# Substitutions in a minibinder against a Pleosporales CFEM domain-containing protein

The target is an extracellular membrane CFEM domain-containing protein from Pleosporales.

Target sequence, possibly one domain of the protein: MILPLVLLPTLALAFPGHQSPRAAFPECTRALAQTENCLAVINANACYNQFKFSGATTLQCVDGKNDADRKQKICQCCTCVGTVMCDWATKQKYC

Starting minibinder sequence: GLSPEEKARARRRLRRIARIFERRYRRAVRRAGSSALEQLILRVIQNLIDLLRAIAREPDPNVPQAEDTANTIEILLSN

In silico complex, binder last:
Amino acid sequence: MILPLVLLPTLALAFPGHQSPRAAFPECTRALAQTENCLAVINANACYNQFKFSGATTLQCVDGKNDADRKQKICQCCTCVGTVMCDWATKQKYC
Amino acid sequence: GLSPEEKARARRRLRRIARIFERRYRRAVRRAGSSALEQLILRVIQNLIDLLRAIAREPDPNVPQAEDTANTIEILLSN
Repeated sequence: MILPLVLLPTLALAFPGHQSPRAAFPECTRALAQTENCLAVINANACYNQFKFSGATTLQCVDGKNDADRKQKICQCCTCVGTVMCDWATKQKYC
Repeated sequence: GLSPEEKARARRRLRRIARIFERRYRRAVRRAGSSALEQLILRVIQNLIDLLRAIAREPDPNVPQAEDTANTIEILLSN
């Protein structure tokens, strides 16, 4: 009776189909900020400012194989840029 | 928004912060080895310091952006 945690819907309100921004974003530690992916995301800061974090155009600032890859890097690294980026990524539903 | 006096104080503070980071950055460059990752980190720090200076030259500086940028520089420069 202890172990079917993973498959049972426990609370319909907070968990299924909704992801909290505070839980979705890793803390920007030095180790995270120094990964090649996060250095690339941080270094595109001038491009984000040029497009003012607007829409899908800002997504193209991030180097990646495809848009899914770009979104993954953004969600992993946005705290290393700032809260504006994480808020934008949440608004765009990338994470 | 900010008053003209608050904007002037913000620009002066940002210039001072950029000078402090520039000195720390130059020290880090002198200590750096030749690894590609270490050189990439230094390039990113340099570009962020340049961004702080650019914000400090704006008549209406984006203070929240500058604070986020300064925090990232501190993370990358810390041991």

All structures and binding effects described here are inferred by computation, not observed in experiments.

## Ile75 to Ser

Replacing Ile75, in the binder's third helix, with Ser is predicted to be strongly deleterious. Ile lies against target Cys28 and Arg30, whereas Ser only grazes Arg30. The small polar side chain probably cannot cover the nonpolar surface offered by the cysteine and the arginine's aliphatic stem. The starting design remains the parent sequence, against which candidates are compared.

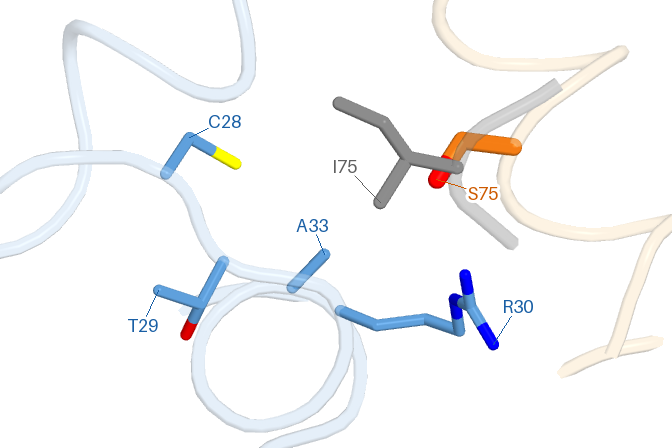
Binder Ile75 (gray) to Ser (orange), with target Cys28, Thr29, Arg30 and Ala33 (blue). Only one of the repeated predictions is pictured each time, with dashes for its possible hydrogen bonds; a bond that most other predictions lack is treated as absent in the text.

## Leu37 to Val

Leu37 to Val, in the binder's second helix, is predicted to be neutral. Leu brushes target Gln34, Glu36 and Leu39, and the shorter Val brushes only Gln34. Such marginal contacts apparently contribute little. Elsewhere, binder Gln65 settles against target Asn49. The substitution is not kept.

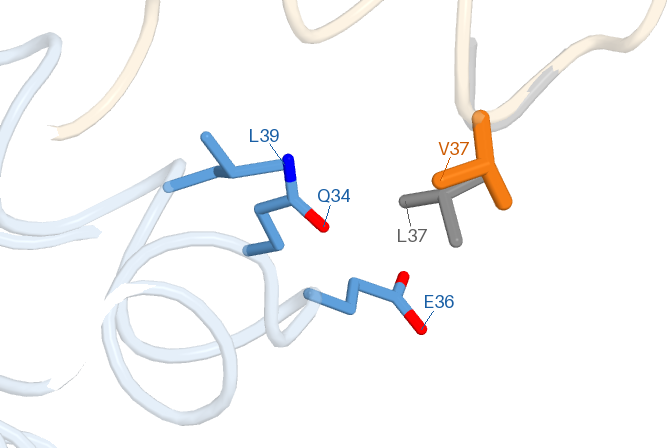
Leu37 to Val, with target Gln34, Glu36 and Leu39.

## Ile75 to Tyr

With Tyr in place of binder Ile75, computed binding goes down. Tyr touches target Cys28 and Thr29 but gives up the packing against Arg30, while binder Gln65 again rests against target Asn49. As with Ser, weakened contact with Arg30 may explain the decline, and added bulk does not compensate. Ile75 stays.

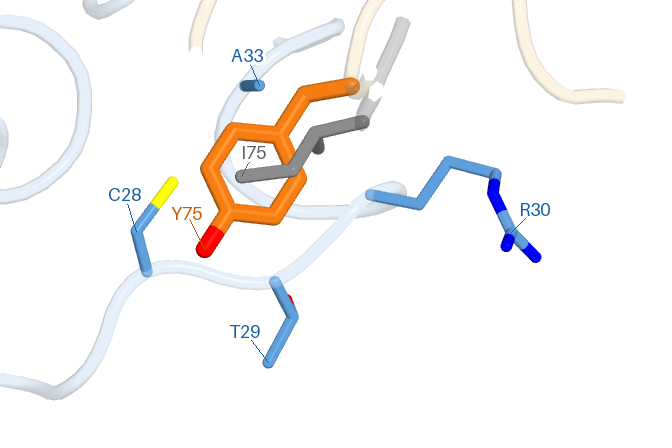
Ile75 to Tyr, with target Cys28, Thr29, Arg30 and Ala33.

## Ile75 to Met

Met at binder position 75 is predicted to be harmless. This flexible, nonpolar side chain preserves Ile's contacts with target Cys28 and Arg30 and also reaches Thr29. The packing of binder Gln65 against target Asn49 recurs. Retaining Arg30 seems to matter more than adding Thr29, and the parent sequence is unchanged.

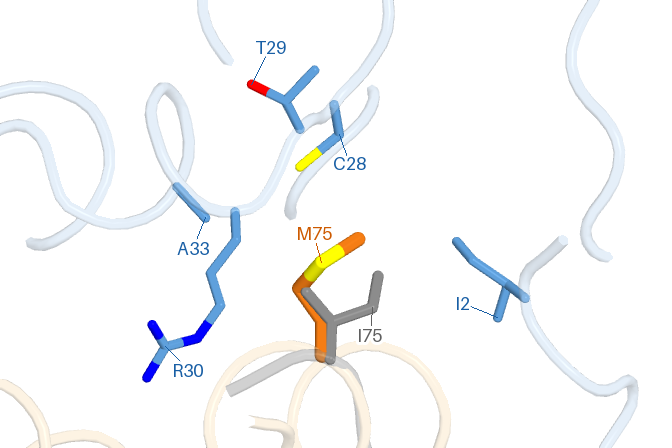
Ile75 to Met, with the old binder overlaid on the new pose and target Cys28, Thr29, Arg30 and Ala33 among the residues drawn.

## Ile75 to Phe

The binder's Ile75 to Phe candidate performs on a par with the parent sequence in silico. Phe keeps target Cys28 and Arg30, adds Thr29 and Ala33, and makes a backbone hydrogen bond to Arg30. Binder Glu58 gains a hydrogen bond to target Asn49 and a salt bridge with target Lys52, and binder Gln65 leans on Asn49. However, binder Leu76 loses target Ala33.

The broader interface brings no net gain and is not carried forward. Across this position, the tolerated residues are nonpolar and stay against Arg30, which suggests that this packing is the essential feature.

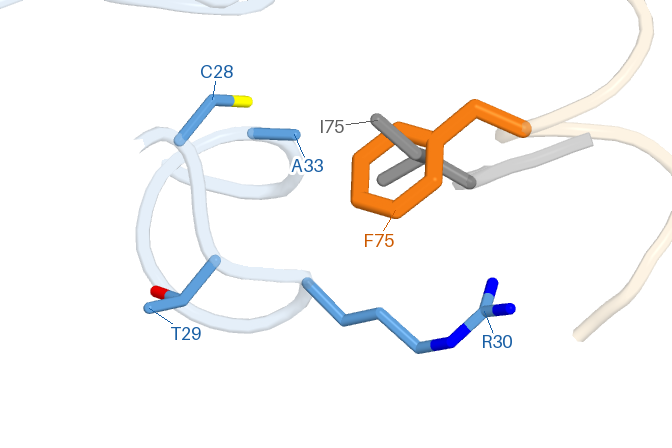
Ile75 to Phe, with target Cys28, Thr29, Arg30 and Ala33.

## Thr72 to Tyr

Predicted affinity falls sharply when Thr72, in the binder's third helix, becomes Tyr. Thr sits against target Ile42 and hydrogen-bonds to the backbone of Cys80. The Tyr candidate cannot be placed reliably on the target, so its contacts are unknown. One plausible inference is that the ring is too large for this site. Thr72 is retained.

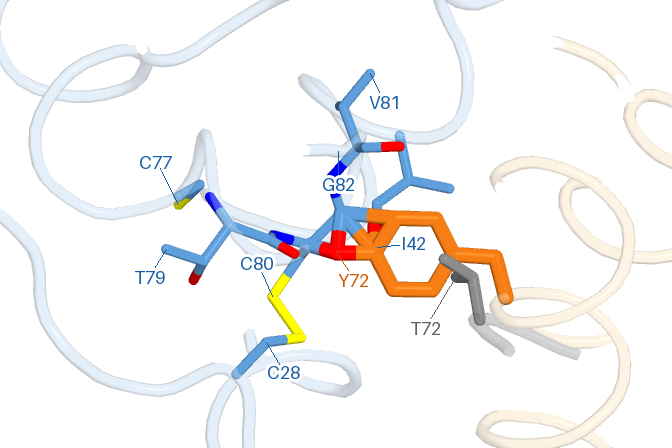
Thr72 to Tyr, with nearby target residues including Ile42, Cys80, Val81 and Gly82.

## Ser78 to Thr

Ser78 to Thr, in the binder's C-terminal loop, leaves computed binding essentially unchanged. Both residues hydrogen-bond to target Arg30 through their own backbone, so the added methyl group probably has little to contribute. The parent sequence keeps Ser.

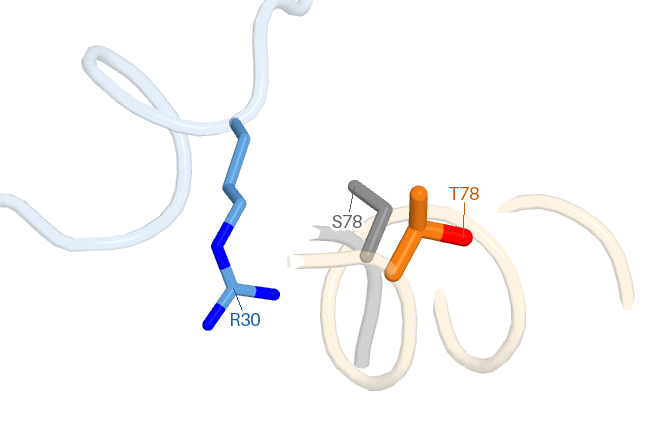
Ser78 to Thr, with target Arg30.

## Val44 to His

The candidate with His for Val44, in the binder's second helix, underperforms by a wide margin in silico. Val nestles against target Leu39, Ile42 and Asn43. His keeps Leu39 and Asn43 and adds a hydrogen bond to the Leu39 backbone, but loses Ile42.

Binder Glu58 also gains a hydrogen bond to target Asn49, binder Asp68 gains one to the backbone of target Thr83, and binder Gln65 packs against Asn49. These additions evidently do not offset the change, perhaps because a larger, polar ring fits the Leu39 and Ile42 patch poorly. Val44 stays.

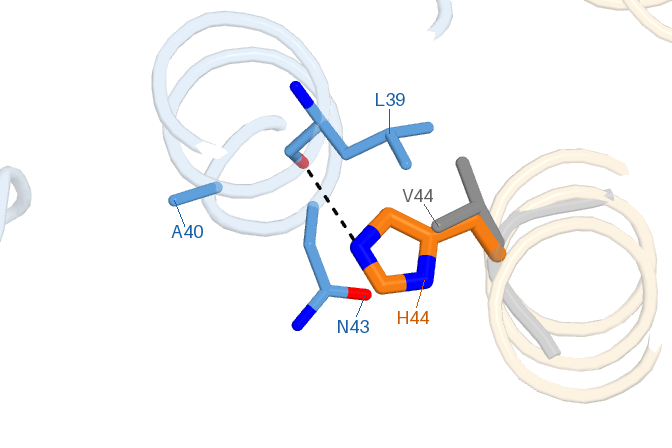
Val44 to His, with the old binder overlaid on the new pose and target Leu39, Ala40 and Asn43 shown.

## Ser78 to Asp

Changing binder Ser78 to Asp is predicted to be neutral. The backbone hydrogen bond to target Arg30 persists, and binder Gln65 comes to rest against target Asn49. Although Asp can pair with arginine, no salt bridge appears. As with Thr, the position seems to act through its main chain, and the substitution is dropped.

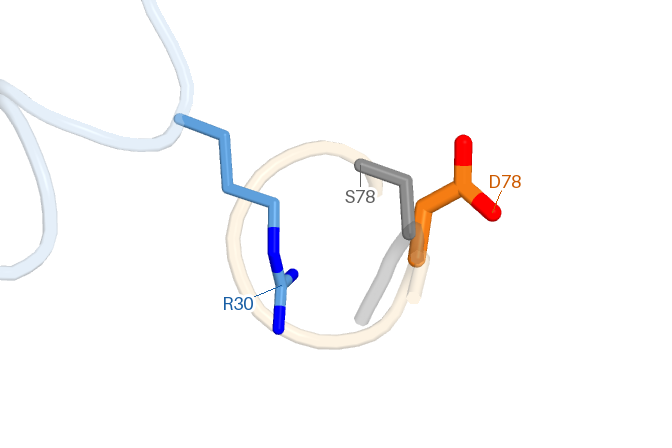
Ser78 to Asp, with target Arg30.

## Ile41 to Met

Ile41 to Met, in the binder's second helix, is predicted to be beneficial. Both side chains lie against target Gln34 and Leu39, so the contacts alone do not explain the gain. The longer, unbranched Met may conform more closely to the same surface. This candidate becomes the parent sequence.

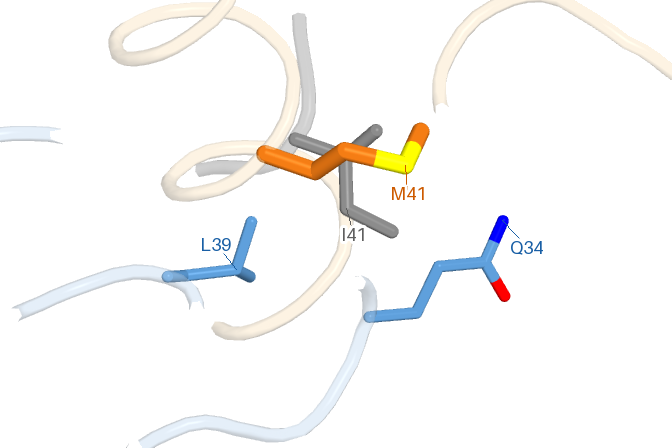
Ile41 to Met, with target Gln34 and Leu39.

## Leu14 to Ile

Predicted affinity holds steady when Leu14, in the binder's first helix, becomes Ile. Neither residue makes lasting contact with the target, and a conservative exchange away from the interface would be expected to matter little. Leu14 is retained.

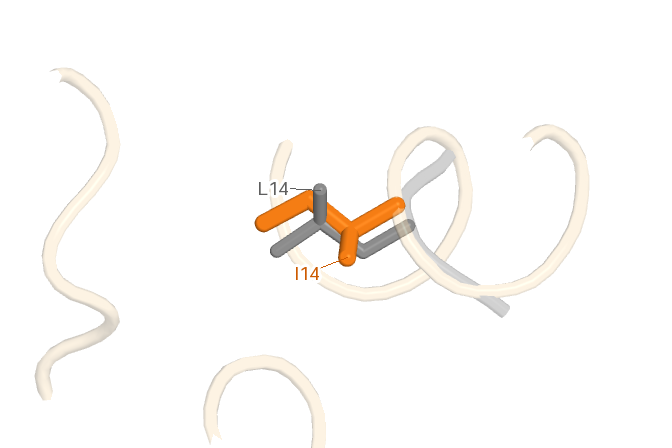
Leu14 to Ile, with no target residue near enough to be shown.

## Thr72 to Val

Val in place of binder Thr72 is predicted to be harmless. It has nearly the same shape as Thr and keeps the contact with target Ile42, while nonpolar contact with Cys80 replaces the hydrogen bond to that residue's backbone. Together with the Tyr result, this suggests that compact size matters more here than the hydroxyl group. The parent sequence keeps Thr.

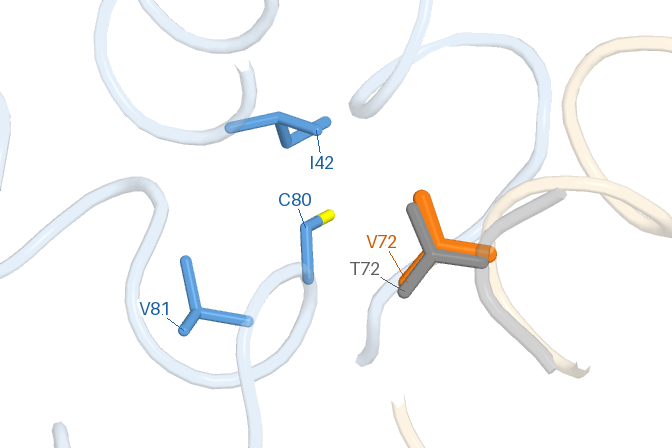
Thr72 to Val, with target Ile42, Cys80 and Val81.

## Gln65 to Phe

Computed binding goes up when Gln65, in the binder's third helix, becomes Phe. In the parent sequence, Gln touches and hydrogen-bonds to target Asn49. Phe forgoes that bond but lies among target Asn45, Tyr48, Asn49, Phe53, Val81 and Val84. The binder's second helix also gains contacts: Leu48 with target Asn45, Leu51 with target Ala46, and Ile55 with target Asn49.

The ring probably fills an aromatic and aliphatic pocket that Gln leaves largely unused, and burying this surface appears to outweigh the lost hydrogen bond. Phe65 joins Met41 in the parent sequence.

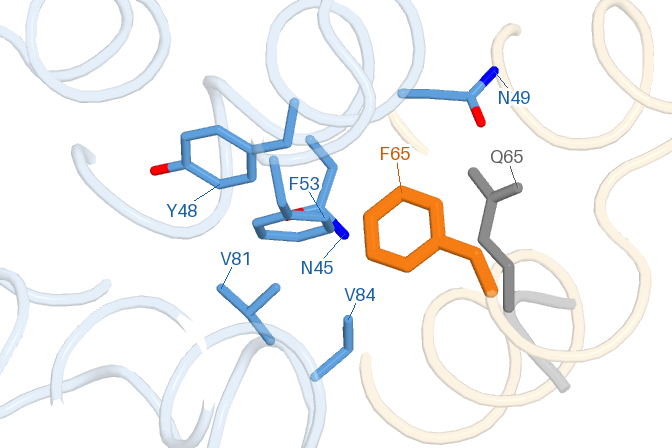
Gln65 to Phe, with target Asn45, Tyr48, Asn49, Phe53, Val81 and Val84.

## Glu58 to Phe

Glu58 to Phe, in the loop between the binder's second and third helices, is predicted to be neutral. Glu hydrogen-bonds to target Asn49 in the current parent sequence, whereas Phe finds no persistent partner on the target. The bond thus appears dispensable, perhaps because water can satisfy these polar groups comparably well. The substitution is not adopted.

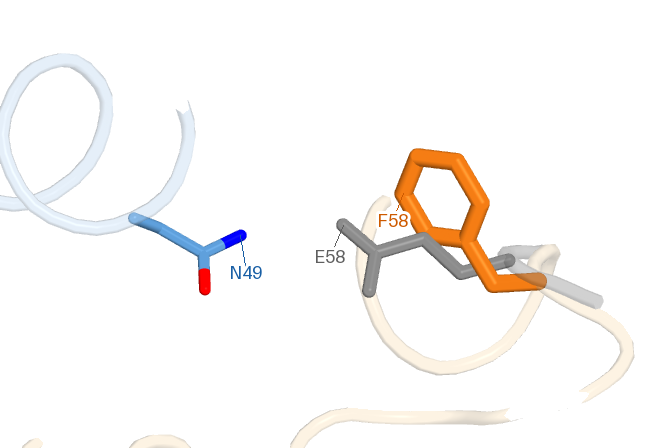
Glu58 to Phe, with target Asn49.

## Leu76 to Phe

With Phe for Leu76, near the end of the binder's third helix, the candidate matches the parent sequence in silico. Leu contacts target Ala33 and Leu39. Phe extends this to Gln34 and Ile42 and adds a backbone hydrogen bond to Arg30.

Binder Leu51 gains target Asn49, and binder Asp68 hydrogen-bonds to the backbone of target Thr83 and Val84, while binder Leu37 loses target Glu36. The contacts do not explain why this wider coverage yields no benefit. Leu76 stays.

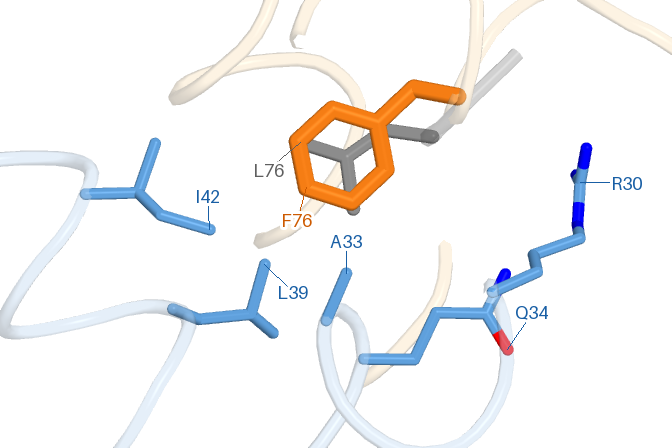
Leu76 to Phe, with target Arg30, Ala33, Gln34, Leu39 and Ile42.

## Leu76 to Glu

Replacing binder Leu76 with Glu is predicted to be harmless. Glu keeps target Ala33 but loses Leu39. As in the Phe candidate, binder Leu51 reaches target Asn49, and binder Asp68 bonds to the backbone of target Thr83 and Val84. Tolerance of both a ring and a charge suggests that this side chain is not decisive. The parent sequence is unchanged.

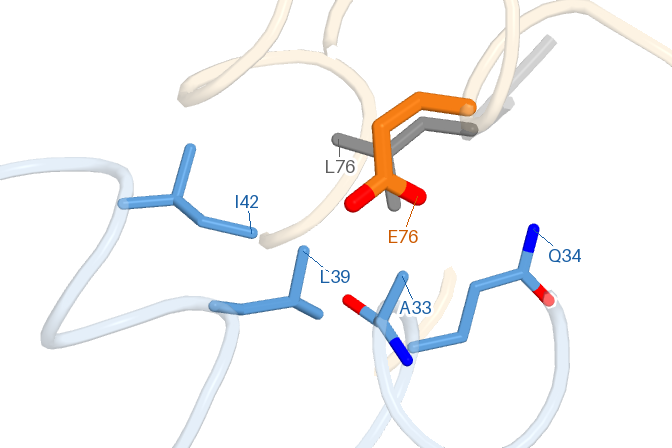
Leu76 to Glu, with target Ala33, Gln34, Leu39 and Ile42.

## Leu40 to Met

Computed binding stays level after Leu40 to Met in the binder's second helix. Met preserves the contact with target Leu39 and also reaches target Ala40. Either nonpolar side chain seems to cover Leu39 adequately, and the substitution is not kept.

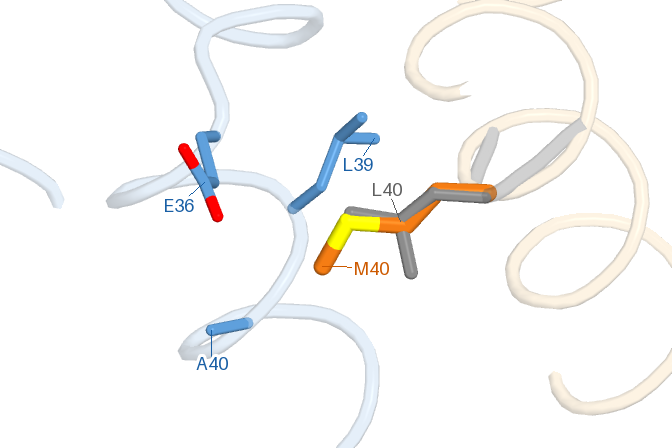
Leu40 to Met, with target Glu36, Leu39 and Ala40.

## Glu58 to Leu

Leu at binder position 58 is predicted to be neutral. The hydrogen bond to target Asn49 disappears, Leu makes no stable target contact, and binder Ile55 also loses Asn49. As with Phe, the result suggests that this loop position contributes little. Glu58 is retained.

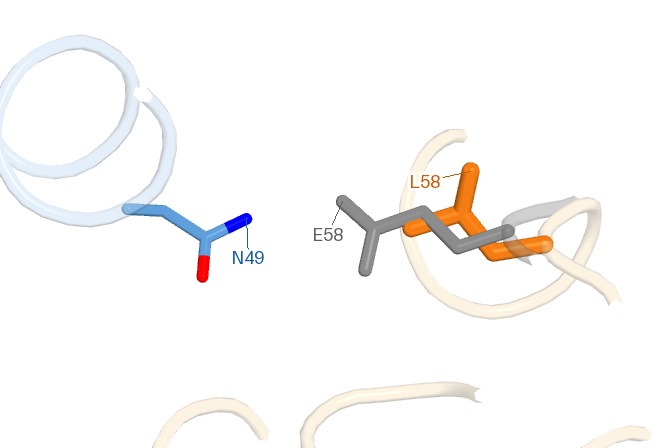
Glu58 to Leu, with target Asn49.

## The final design and the target's preferences

The best design carries Ile41 to Met and Gln65 to Phe. It greatly outperforms the starting design in silico, and its interface is predicted with confidence.

Final sequence: GLSPEEKARARRRLRRIARIFERRYRRAVRRAGSSALEQLMLRVIQNLIDLLRAIAREPDPNVPFAEDTANTIEILLSN

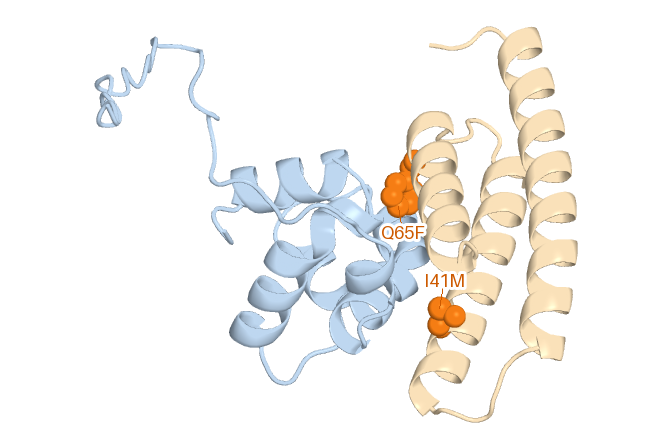
The final complex, with the target in pale blue, the binder in pale orange and the substituted side chains, Met41 and Phe65, as orange spheres.

The predictions favor well-fitted nonpolar side chains on the binder's second and third helices. Position 65 benefits from Phe in the pocket lined by target Tyr48, Phe53, Val81 and Val84, and position 41 from Met against target Gln34 and Leu39. Position 75 calls for a nonpolar residue that stays against target Arg30, with Ile, Met and Phe all serving. Compact residues are favored beside target Ile42: Val at binder position 44, and Thr or Val at 72.

Binder positions 14, 37, 40, 58, 76 and 78 tolerate the substitutions tried without gaining from them. Additional contacts or hydrogen bonds alone do not reliably raise predicted affinity. The substitutions to avoid, according to the predictions, are His at binder position 44, Tyr at 72, and Ser or Tyr at 75.